# Shaping a minibinder for a bacterial iron-sulfur subunit

The target was the ubiquinol-cytochrome c reductase iron-sulfur subunit of Azospira restricta, or possibly one domain of it: MASRQARTIAWQGRPVWILRRSDAELAALAADDGRVADPASLQSVQAPYARNPYRSLRPELFVAIGLCTHQGCVPARSGGHLLCSCHTAKYDLAGRVFSGGPAPRNLTIPAYRLADESRLVIGEDA

The starting design was a 66-residue minibinder: QPPIYIISDGKVFVIQDGKLTELKFEVKKDSKGRPVIVADDKQFDEEAYIAFKKGRLVVFLPKDEQ

This is the structural model for those sequences.
């Protein structure tokens, strides 16, 4: 069977976003602090160790449940951001929702742990 | 840029050059007879096979040699 391009990874019936972020993309997150509704993720759902500016254990690797917090459509990567086109909710590359749209919270970050220097296991706590 | 490999729900994926691709894989035995997954000429160890069989979501990062 030939390889197939995919947009999200299905896991236990849910879409999961897994993104590698460049240094430029990581630096750009700080510029969005004034434009997102919950910049410190105080009213959003994530494991405690992901409540940081990158919303991840490793800055270069972003993991999130790929369900828009408005009505559960799957956001797509668009223009350096994540866009839910169902009712136009936009998220940065840490899954932080931009102000002025219909989604009430940042994307959910699942629990995961670093099994070693090179392995993350999603669905288990650190 | 080195690839990131992912095992989820009995499937194998790679992130390379901004693309997420599902890969064909085989289960083979290593030199000590332990089951291993082989995809894209990459061999994963027995612990990866166990995670695959348990249906876990595992992300394999490139090793940092700094």
């Amino acid at each position: 069977m030939a390889s197939r391009q995919a947009r999200t990874i299905a896991w236990q019936g849910r879409p999961v976003w897994i993104l590698r972020r460049s240094d430029a993309e990581l630096a750009a997150l700080a510029a969005d602090d004034g434009r997102v509704a919950d910049p410190a993720s105080l009213q959003s759902v994530q494991a405690p160790y992901a409540r940081n500016p990158y919303r991840s254990l490793r800055p270069e690797l972003f993991v999130a449940i790929g369900l828009c917090t408005h009505q559960g459509c799957v956001p797509a990567r668009s223009g350096g951001h994540l866009l839910c086109s169902c009712h136009t909710a936009k998220y940065d590359l840490a899954g932080r929702v931009f102000s002025g749209g219909p989604a009430p919270r940042n994307l959910t970050i699942p629990a995961y742990r670093l099994a070693d220097e090179s392995r993350l296991v999603i669905g288990e706590d650190a | 840029q080195p690839p990131i490999y992912i095992i989820s729900d009995g499937k194998v994926f790679v992130i390379q050059d901004g693309k997420l691709t599902e890969l064909k894989f085989e289960v083979k035995k290593d030199s000590k007879g332990r089951p291993v997954i082989v995809a894209d000429d990459k061999q994963f160890d027995e612990e990866a096979y166990i995670a695959f069989k348990k249906g876990r979501l595992v992300v394999f990062l490139p090793k940092d040699e700094q």

The site lay mostly on the target's β-strands. The binder's strand 7 formed backbone hydrogen bonds with target Ser118, Leu120 and Ile122. Around this pairing, the target offered hydrophobic side chains, including Ile9, Trp11, Val16 and Ile18, and charged ones, including Arg7, Arg20, Arg113 and Arg119.

All structures and binding effects here were computed, not measured. A script chose each mutation, and each mutant was compared with the reference, the best design up to that point. Mutations always refer to the binder.

## 1. Leu57Ile

Leu57, on strand 7, nestled against target Trp11, Val16, Ile18 and Ile122, and paired its backbone with Ile122. Isoleucine made the modelled interaction much weaker, and no reliable pose emerged. The two side chains are the same size, but isoleucine branches closer to the backbone, which may fit this patch poorly.

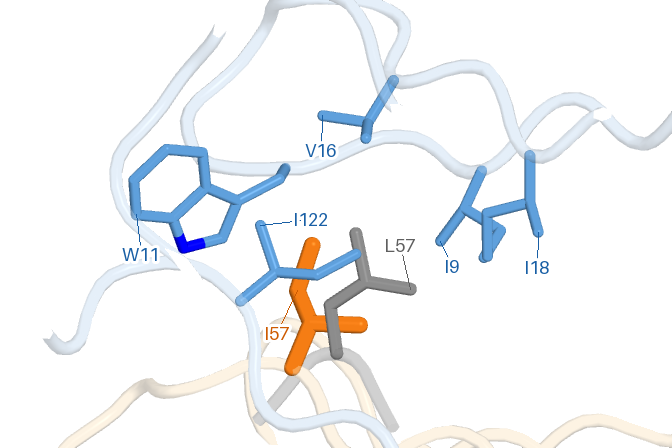
Leu57Ile, with the old side chain in gray, the new one in orange, and target Ile9, Trp11, Val16, Ile18 and Ile122 in blue. Throughout, dashed lines are the polar contacts of just the one model drawn; some don't hold up in repeat predictions, and the text doesn't count them.

## 2. Ser8Ile

On strand 1, Ser8 hydrogen-bonded to the backbone of target Ala10. Isoleucine here was predicted to diminish binding sharply, and the binder could not be placed with confidence. Losing the hydroxyl and adding nonpolar bulk beside the target's backbone may both have mattered.

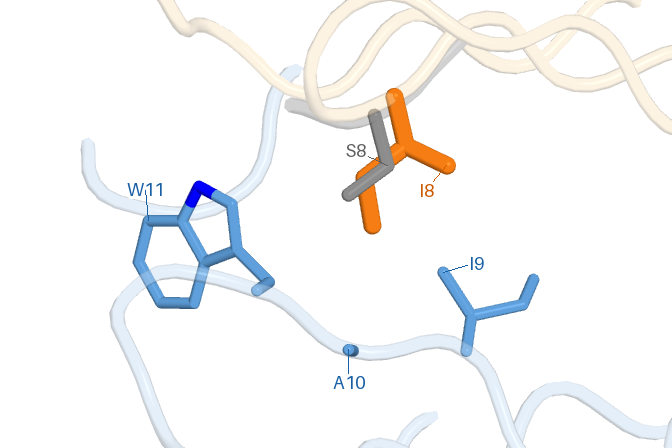
Ser8Ile laid onto the reference pose, beside target Ile9, Ala10 and Trp11.

## 3. Ser8Arg

The same serine, bonded to target Ala10, next became arginine. The modelled interaction got weaker. Arg8 kept the hydrogen bond, but the binder shifted and, despite new contacts elsewhere, its Asp9 lost hold of target Trp11 and Gln12. The longer side chain was probably hard to accommodate.

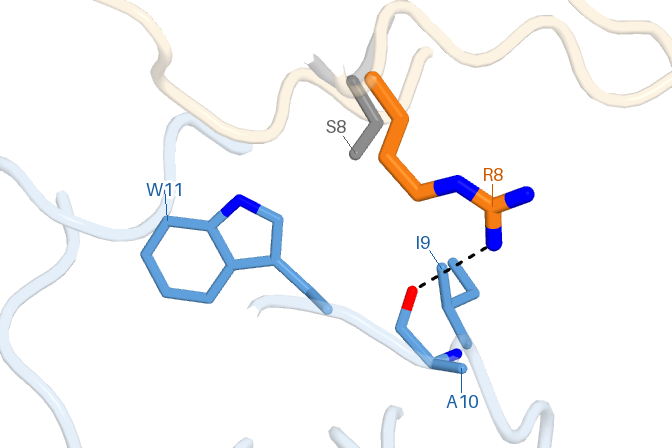
Ser8Arg near target Ile9, Ala10 and Trp11, with the old binder laid onto the new pose.

## 4. Leu20Phe

Leu20, on strand 3, lay along target Ala6, Arg7, Thr8 and Ile9, with a backbone hydrogen bond to Ala6. Phenylalanine diminished predicted binding. The ring touched Arg7 and Ile9, but the backbone bond disappeared, as did binder Asp9's contacts with target Trp11 and Gln12. A rigid ring may have kept this strand from lying as close.

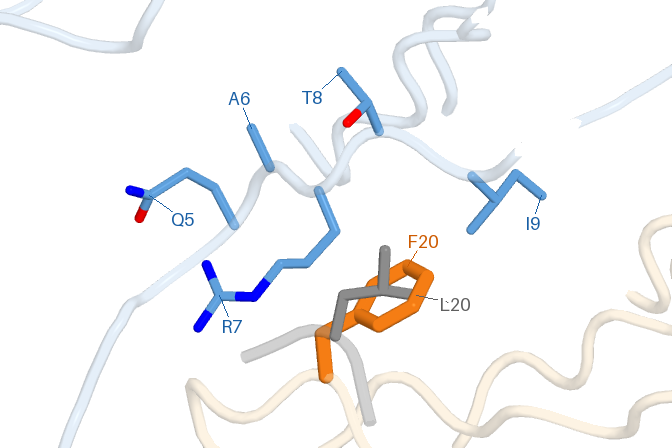
Leu20Phe alongside the target stretch from Gln5 to Ile9.

## 5. Leu57Thr

Threonine replaced Leu57 in the patch formed by target Trp11, Val16, Ile18 and Ile122. The result was a far weaker modelled interaction. In a shifted pose, Thr57 retained the backbone pairing and touched Trp11 and Ile122, but no longer reached Val16 or Ile18. It was likely too short and polar to cover this surface.

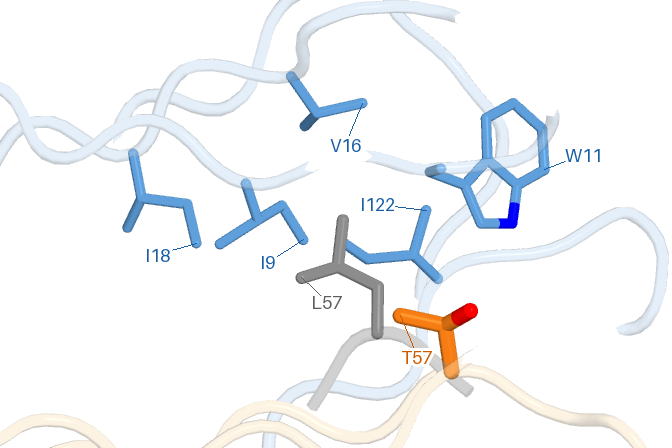
Leu57Thr facing target Ile9, Trp11, Val16, Ile18 and Ile122.

## 6. Leu57Lys

Leu57, on that same hydrophobic patch, was changed to lysine. Predicted binding fell steeply, leaving no trustworthy pose to inspect. A plausible cause is the cost of burying a charged amine among nonpolar side chains.

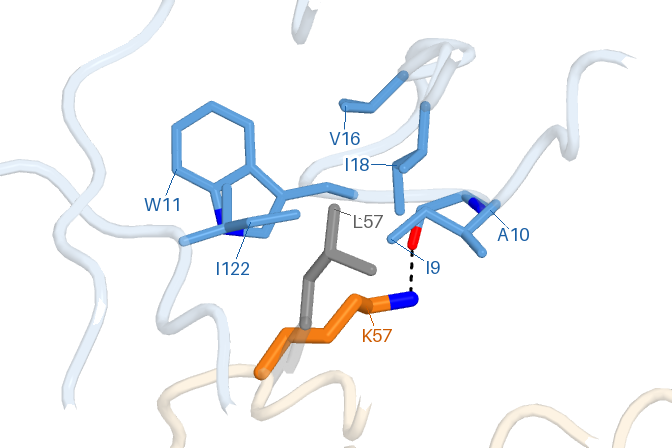
Leu57Lys among target residues including Trp11, Val16, Ile18 and Ile122.

## 7. Asp45Tyr

From a binder loop, Asp45 formed a salt bridge with target Arg119. Swapping it for tyrosine was predicted to diminish binding. Tyr45 only grazed the arginine, and the pose moved. Binder Glu47 gained a salt bridge to target Arg113, but this apparently did not make up for the missing negative charge.

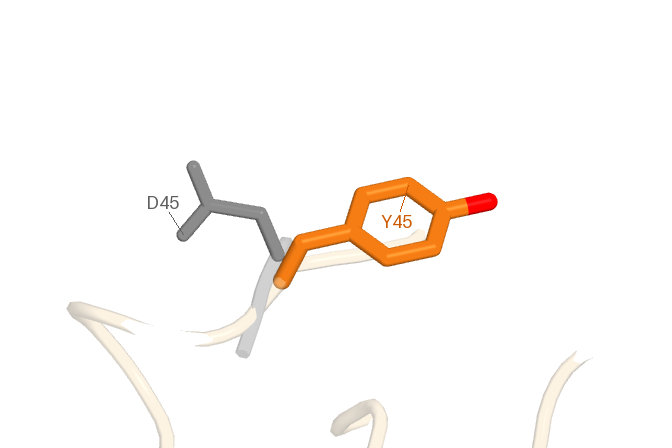
Asp45Tyr, with the old binder laid onto the new pose and no target residue near enough to draw.

## 8. Ala48Gln

Ala48, in the binder's helix, made only glancing contact with target Arg119. With glutamine there, the modelled interaction was essentially unchanged, and the mutation was not kept. Gln48 rested against Arg119, and the binder shifted so that its Leu57 met target Ile9 while its Leu20 let go. The added contacts brought no clear benefit.

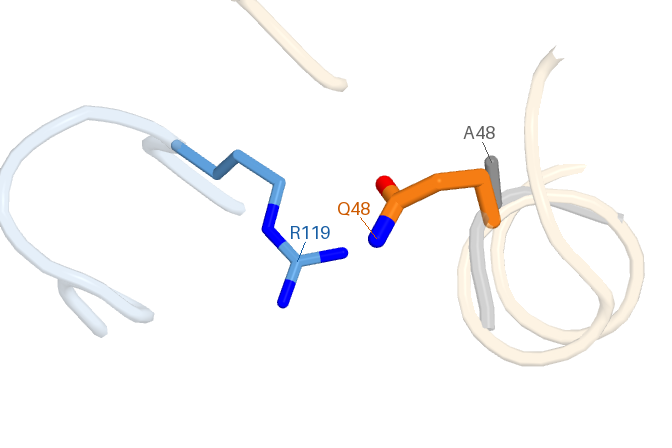
Ala48Gln beside target Arg119, with the old binder laid onto the new pose.

## 9. Val59His

Val59, on strand 7, met target Leu120 through both packing and backbone hydrogen bonding. Histidine greatly weakened the modelled interaction, and the binder's position became uncertain. A larger, polar ring probably suited this nonpolar spot poorly.

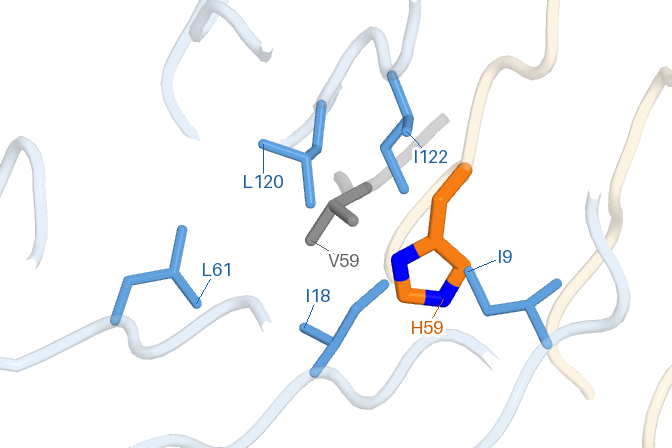
Val59His with target Ile9, Ile18, Leu61, Leu120 and Ile122.

## 10. Ser8Tyr

Tyrosine took the place of Ser8, the hydrogen-bond partner of target Ala10. Binding was predicted to diminish markedly. Tyr8 leaned on target Trp11 and bonded to the backbone of Gln12, but binder Asp9 lost those very contacts, and the Ala10 bond was gone. Together with isoleucine and arginine, this suggests that position 8 has little room for anything larger than serine.

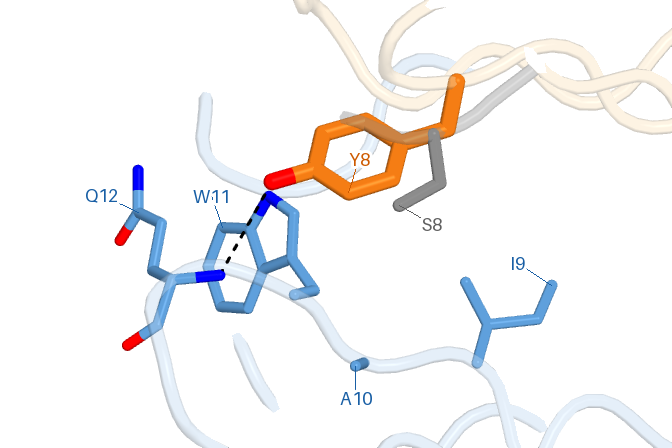
Ser8Tyr next to target Ile9, Ala10, Trp11 and Gln12.

## 11. Ile4Trp

Ile4, on strand 1, rested against target Arg20. With tryptophan, the modelled interaction got stronger, and this mutant became the reference. The pose shifted, placing Trp4 against target Arg7 and Ile18, while binder Leu20 left target Ile9. The broad indole ring likely helped by covering both a hydrophobic side chain and part of an arginine.

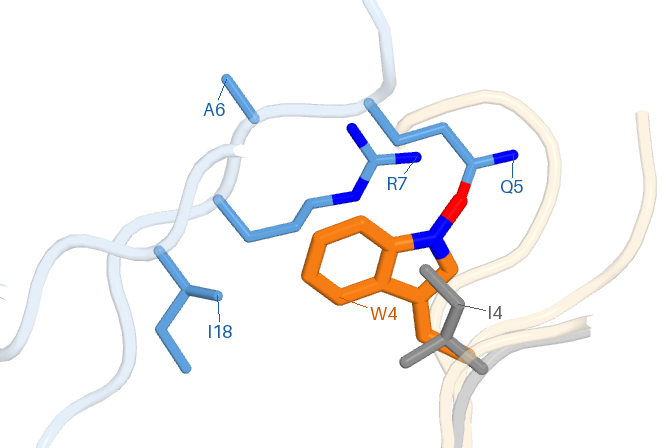
Ile4Trp near target Gln5, Ala6, Arg7 and Ile18, with the old binder laid onto the new pose.

## 12. Leu57Ile

In the Trp4 reference, Leu57 touched target Trp11, Val16 and Ile122. Isoleucine in this setting was predicted to diminish binding severely. It kept the backbone pairing with Ile122 but traded Val16 for target Ile9, and binder Gly55 lost its hydrogen bond to target Gln12. The different branching may have disturbed the adjoining loop.

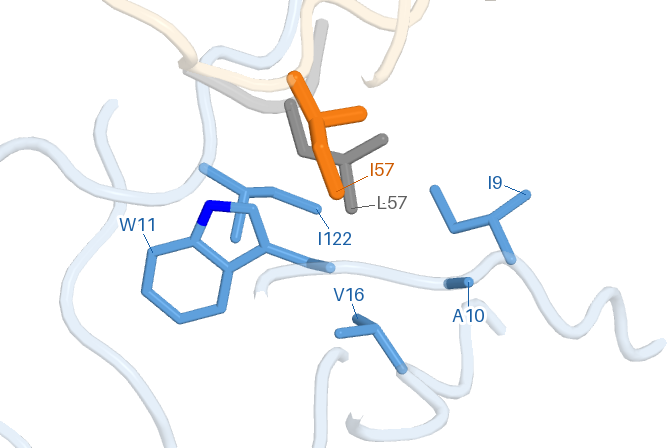
Leu57Ile with target Ile9, Ala10, Trp11, Val16 and Ile122.

## 13. Trp4Leu

Trp4, lying against target Arg7 and Ile18, was changed to leucine. The modelled interaction became much weaker. Leu4 touched target Arg20, as the original isoleucine had, and in the shifted pose binder Gly55 lost its bonds to target Trp11 and Gln12. Hydrophobicity alone seemed insufficient, pointing to the ring's size and shape.

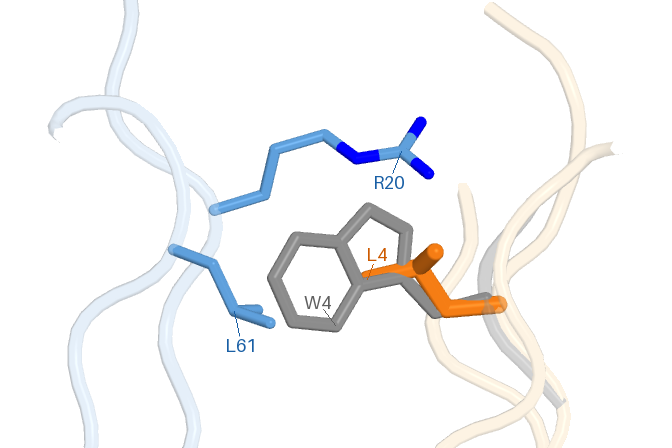
Trp4Leu near target Arg20 and Leu61, with the old binder laid onto the new pose.

## 14. Val58Asp

Val58, on strand 7, sat against target Arg119. Aspartate caused a large drop in predicted binding. Asp58 still touched the arginine but formed no salt bridge, while binder Glu47 lost its own bridge to it. Binder Arg56 also ended up near the like charges of target Arg113 and Arg119. Aspartate's low preference for β-strands may have added to the cost.

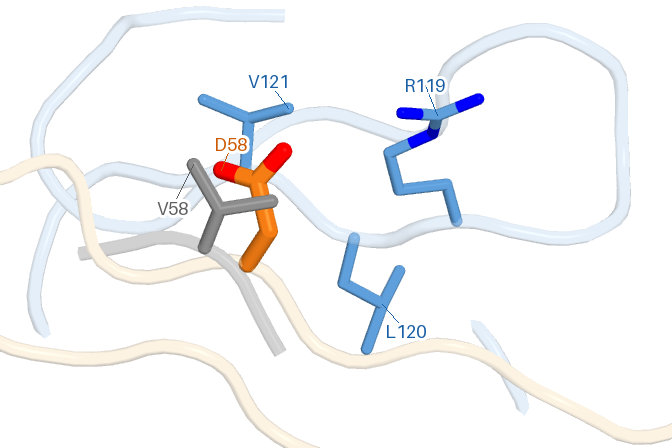
Val58Asp opposite target Arg119, Leu120 and Val121.

## 15. Gly55Val

The loop residue Gly55 used its backbone to hydrogen-bond with target Trp11 and Gln12. Valine weakened the modelled interaction. The contacts do not explain why, since Val55 kept those bonds and added packing against Gln12. Perhaps the loop takes a shape that glycine adopts more easily.

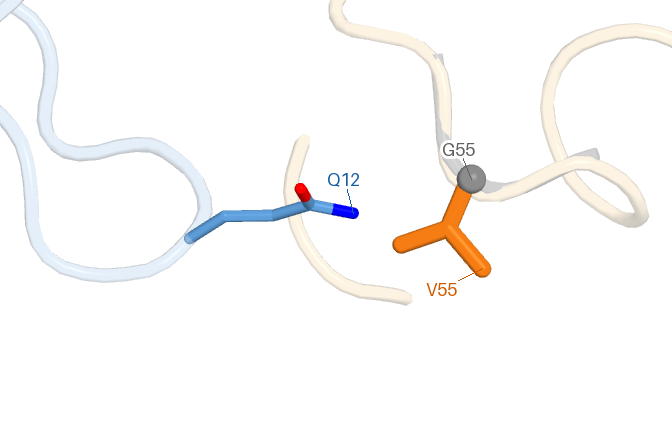
Gly55Val beside target Gln12.

## 16. Phe60Glu

Phe60, on strand 7, lay against target Arg119. Glutamate was predicted to boost binding, and it joined Trp4 in the new reference. Glu60 preserved the packing and added a salt bridge to Arg119. Its methylene groups could plausibly lie along the arginine while the carboxylate met the charged tip.

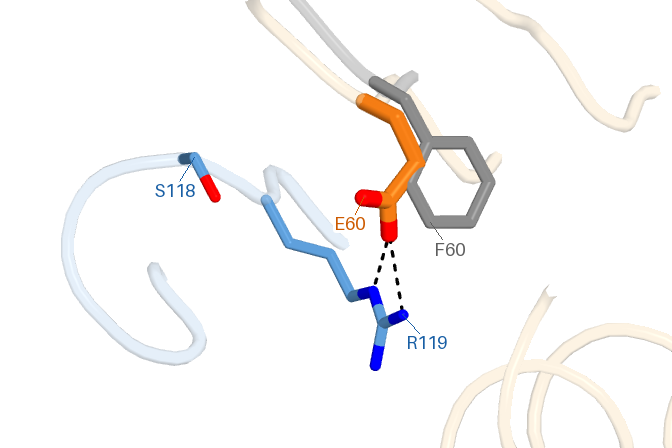
Phe60Glu opposite target Ser118 and Arg119.

## 17. Glu60Val

Valine then replaced Glu60, which both touched and salt-bridged target Arg119. A much weaker modelled interaction followed. Val60 remained in contact without the bridge, and binder Val59 lost its packing against target Leu120. Since phenylalanine, glutamate and valine all touched Arg119, charge is the likeliest source of glutamate's advantage.

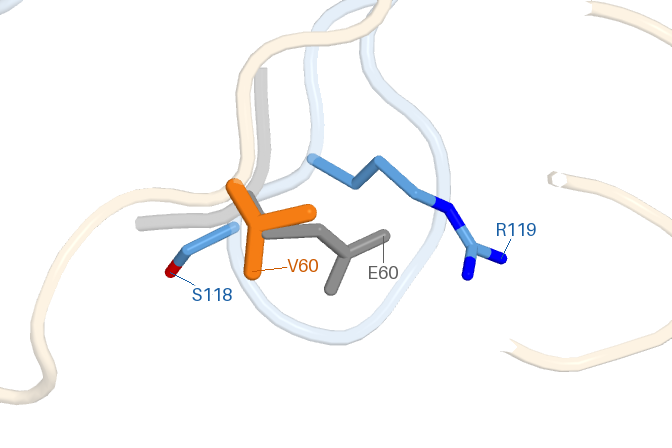
Glu60Val opposite target Ser118 and Arg119.

## 18. Leu57Ile

With Trp4 and Glu60 in place, Leu57 still contacted target Trp11, Val16 and Ile122. Changing it to isoleucine greatly diminished predicted binding. Ile57 kept all those partners and the backbone pairing, although binder Arg56 lost its salt bridge to target Glu124. Isoleucine's poor showing in every background suggests that this position is sensitive to exact shape.

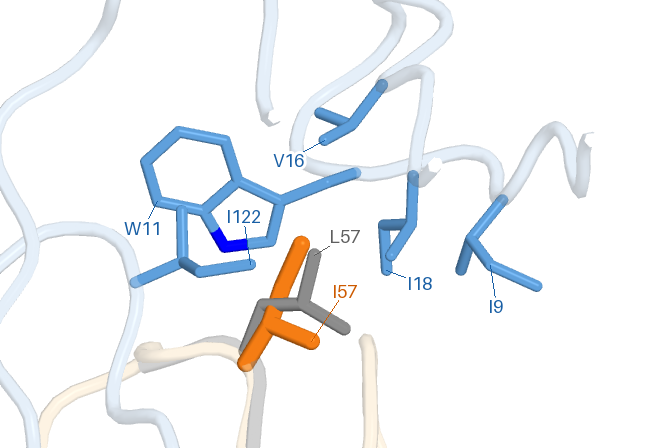
Leu57Ile against target Ile9, Trp11, Val16, Ile18 and Ile122.

## 19. Ile15Leu

Ile15, on strand 2, touched target Arg7. Leucine left predicted binding about the same, so the reference stood. Leu15 made the same contact, while binder Leu61 lost its packing against target Leu120. Either isomer seemed able to supply the nonpolar surface beside this flexible arginine.

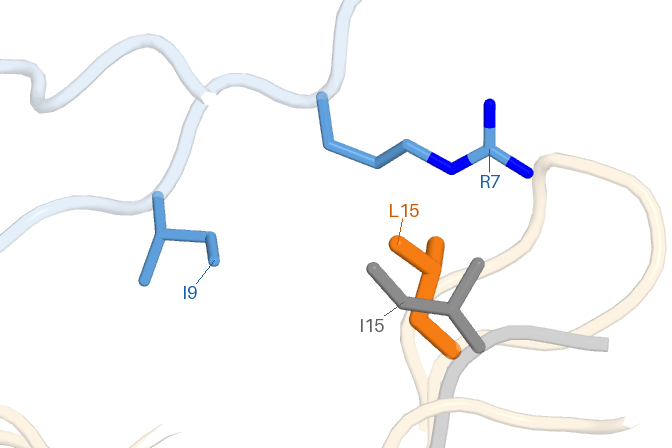
Ile15Leu near target Arg7 and Ile9.

## What this target wants from a binder

The best design was Ile4Trp + Phe60Glu, with a modelled interaction much stronger than at the start: QPPWYIISDGKVFVIQDGKLTELKFEVKKDSKGRPVIVADDKQFDEEAYIAFKKGRLVVELPKDEQ

Its interface was predicted with confidence. In this complex, binder Trp4 lay against target Ile18 and Arg20, so the ring's arginine partner varied between models while the Ile18 contact persisted.

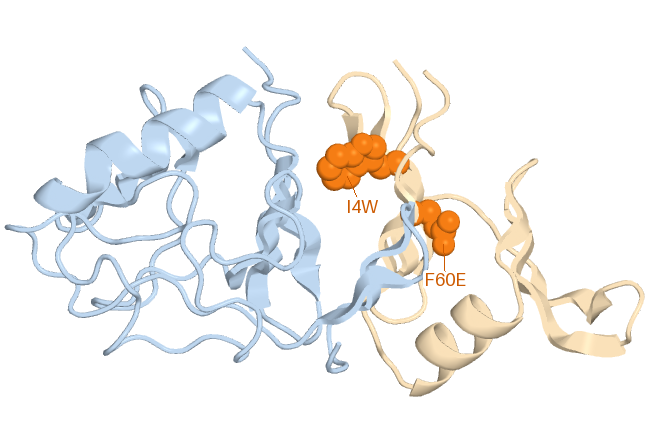
The whole final complex, with the target in pale blue, the binder in pale orange, and the Ile4Trp and Phe60Glu side chains as orange spheres.

The predictions favor a binder strand that pairs with target Ser118, Leu120 and Ile122 through binder positions 61, 59 and 57. Leucine is preferred at 57, against target Trp11, Val16 and Ile122, over isoleucine, threonine or lysine. Position 59 favors compact, nonpolar valine over histidine, while position 4 favors a large aromatic ring that reaches target Ile18.

Around target Arg119, the predictions favor well-placed negative charge. Binder Asp45, Glu47 and Glu60 all formed salt bridges to it, and uncharged residues at 45 or 60 fared worse. Being near the arginine was not enough, however, as aspartate at 58 showed.

Beside target Ala10, Trp11 and Gln12, the predictions favor small binder residues that hydrogen-bond at close range: serine at 8 and glycine at 55. They argue against extra bulk at either position, and against phenylalanine at 20, even when the mutation creates new contacts.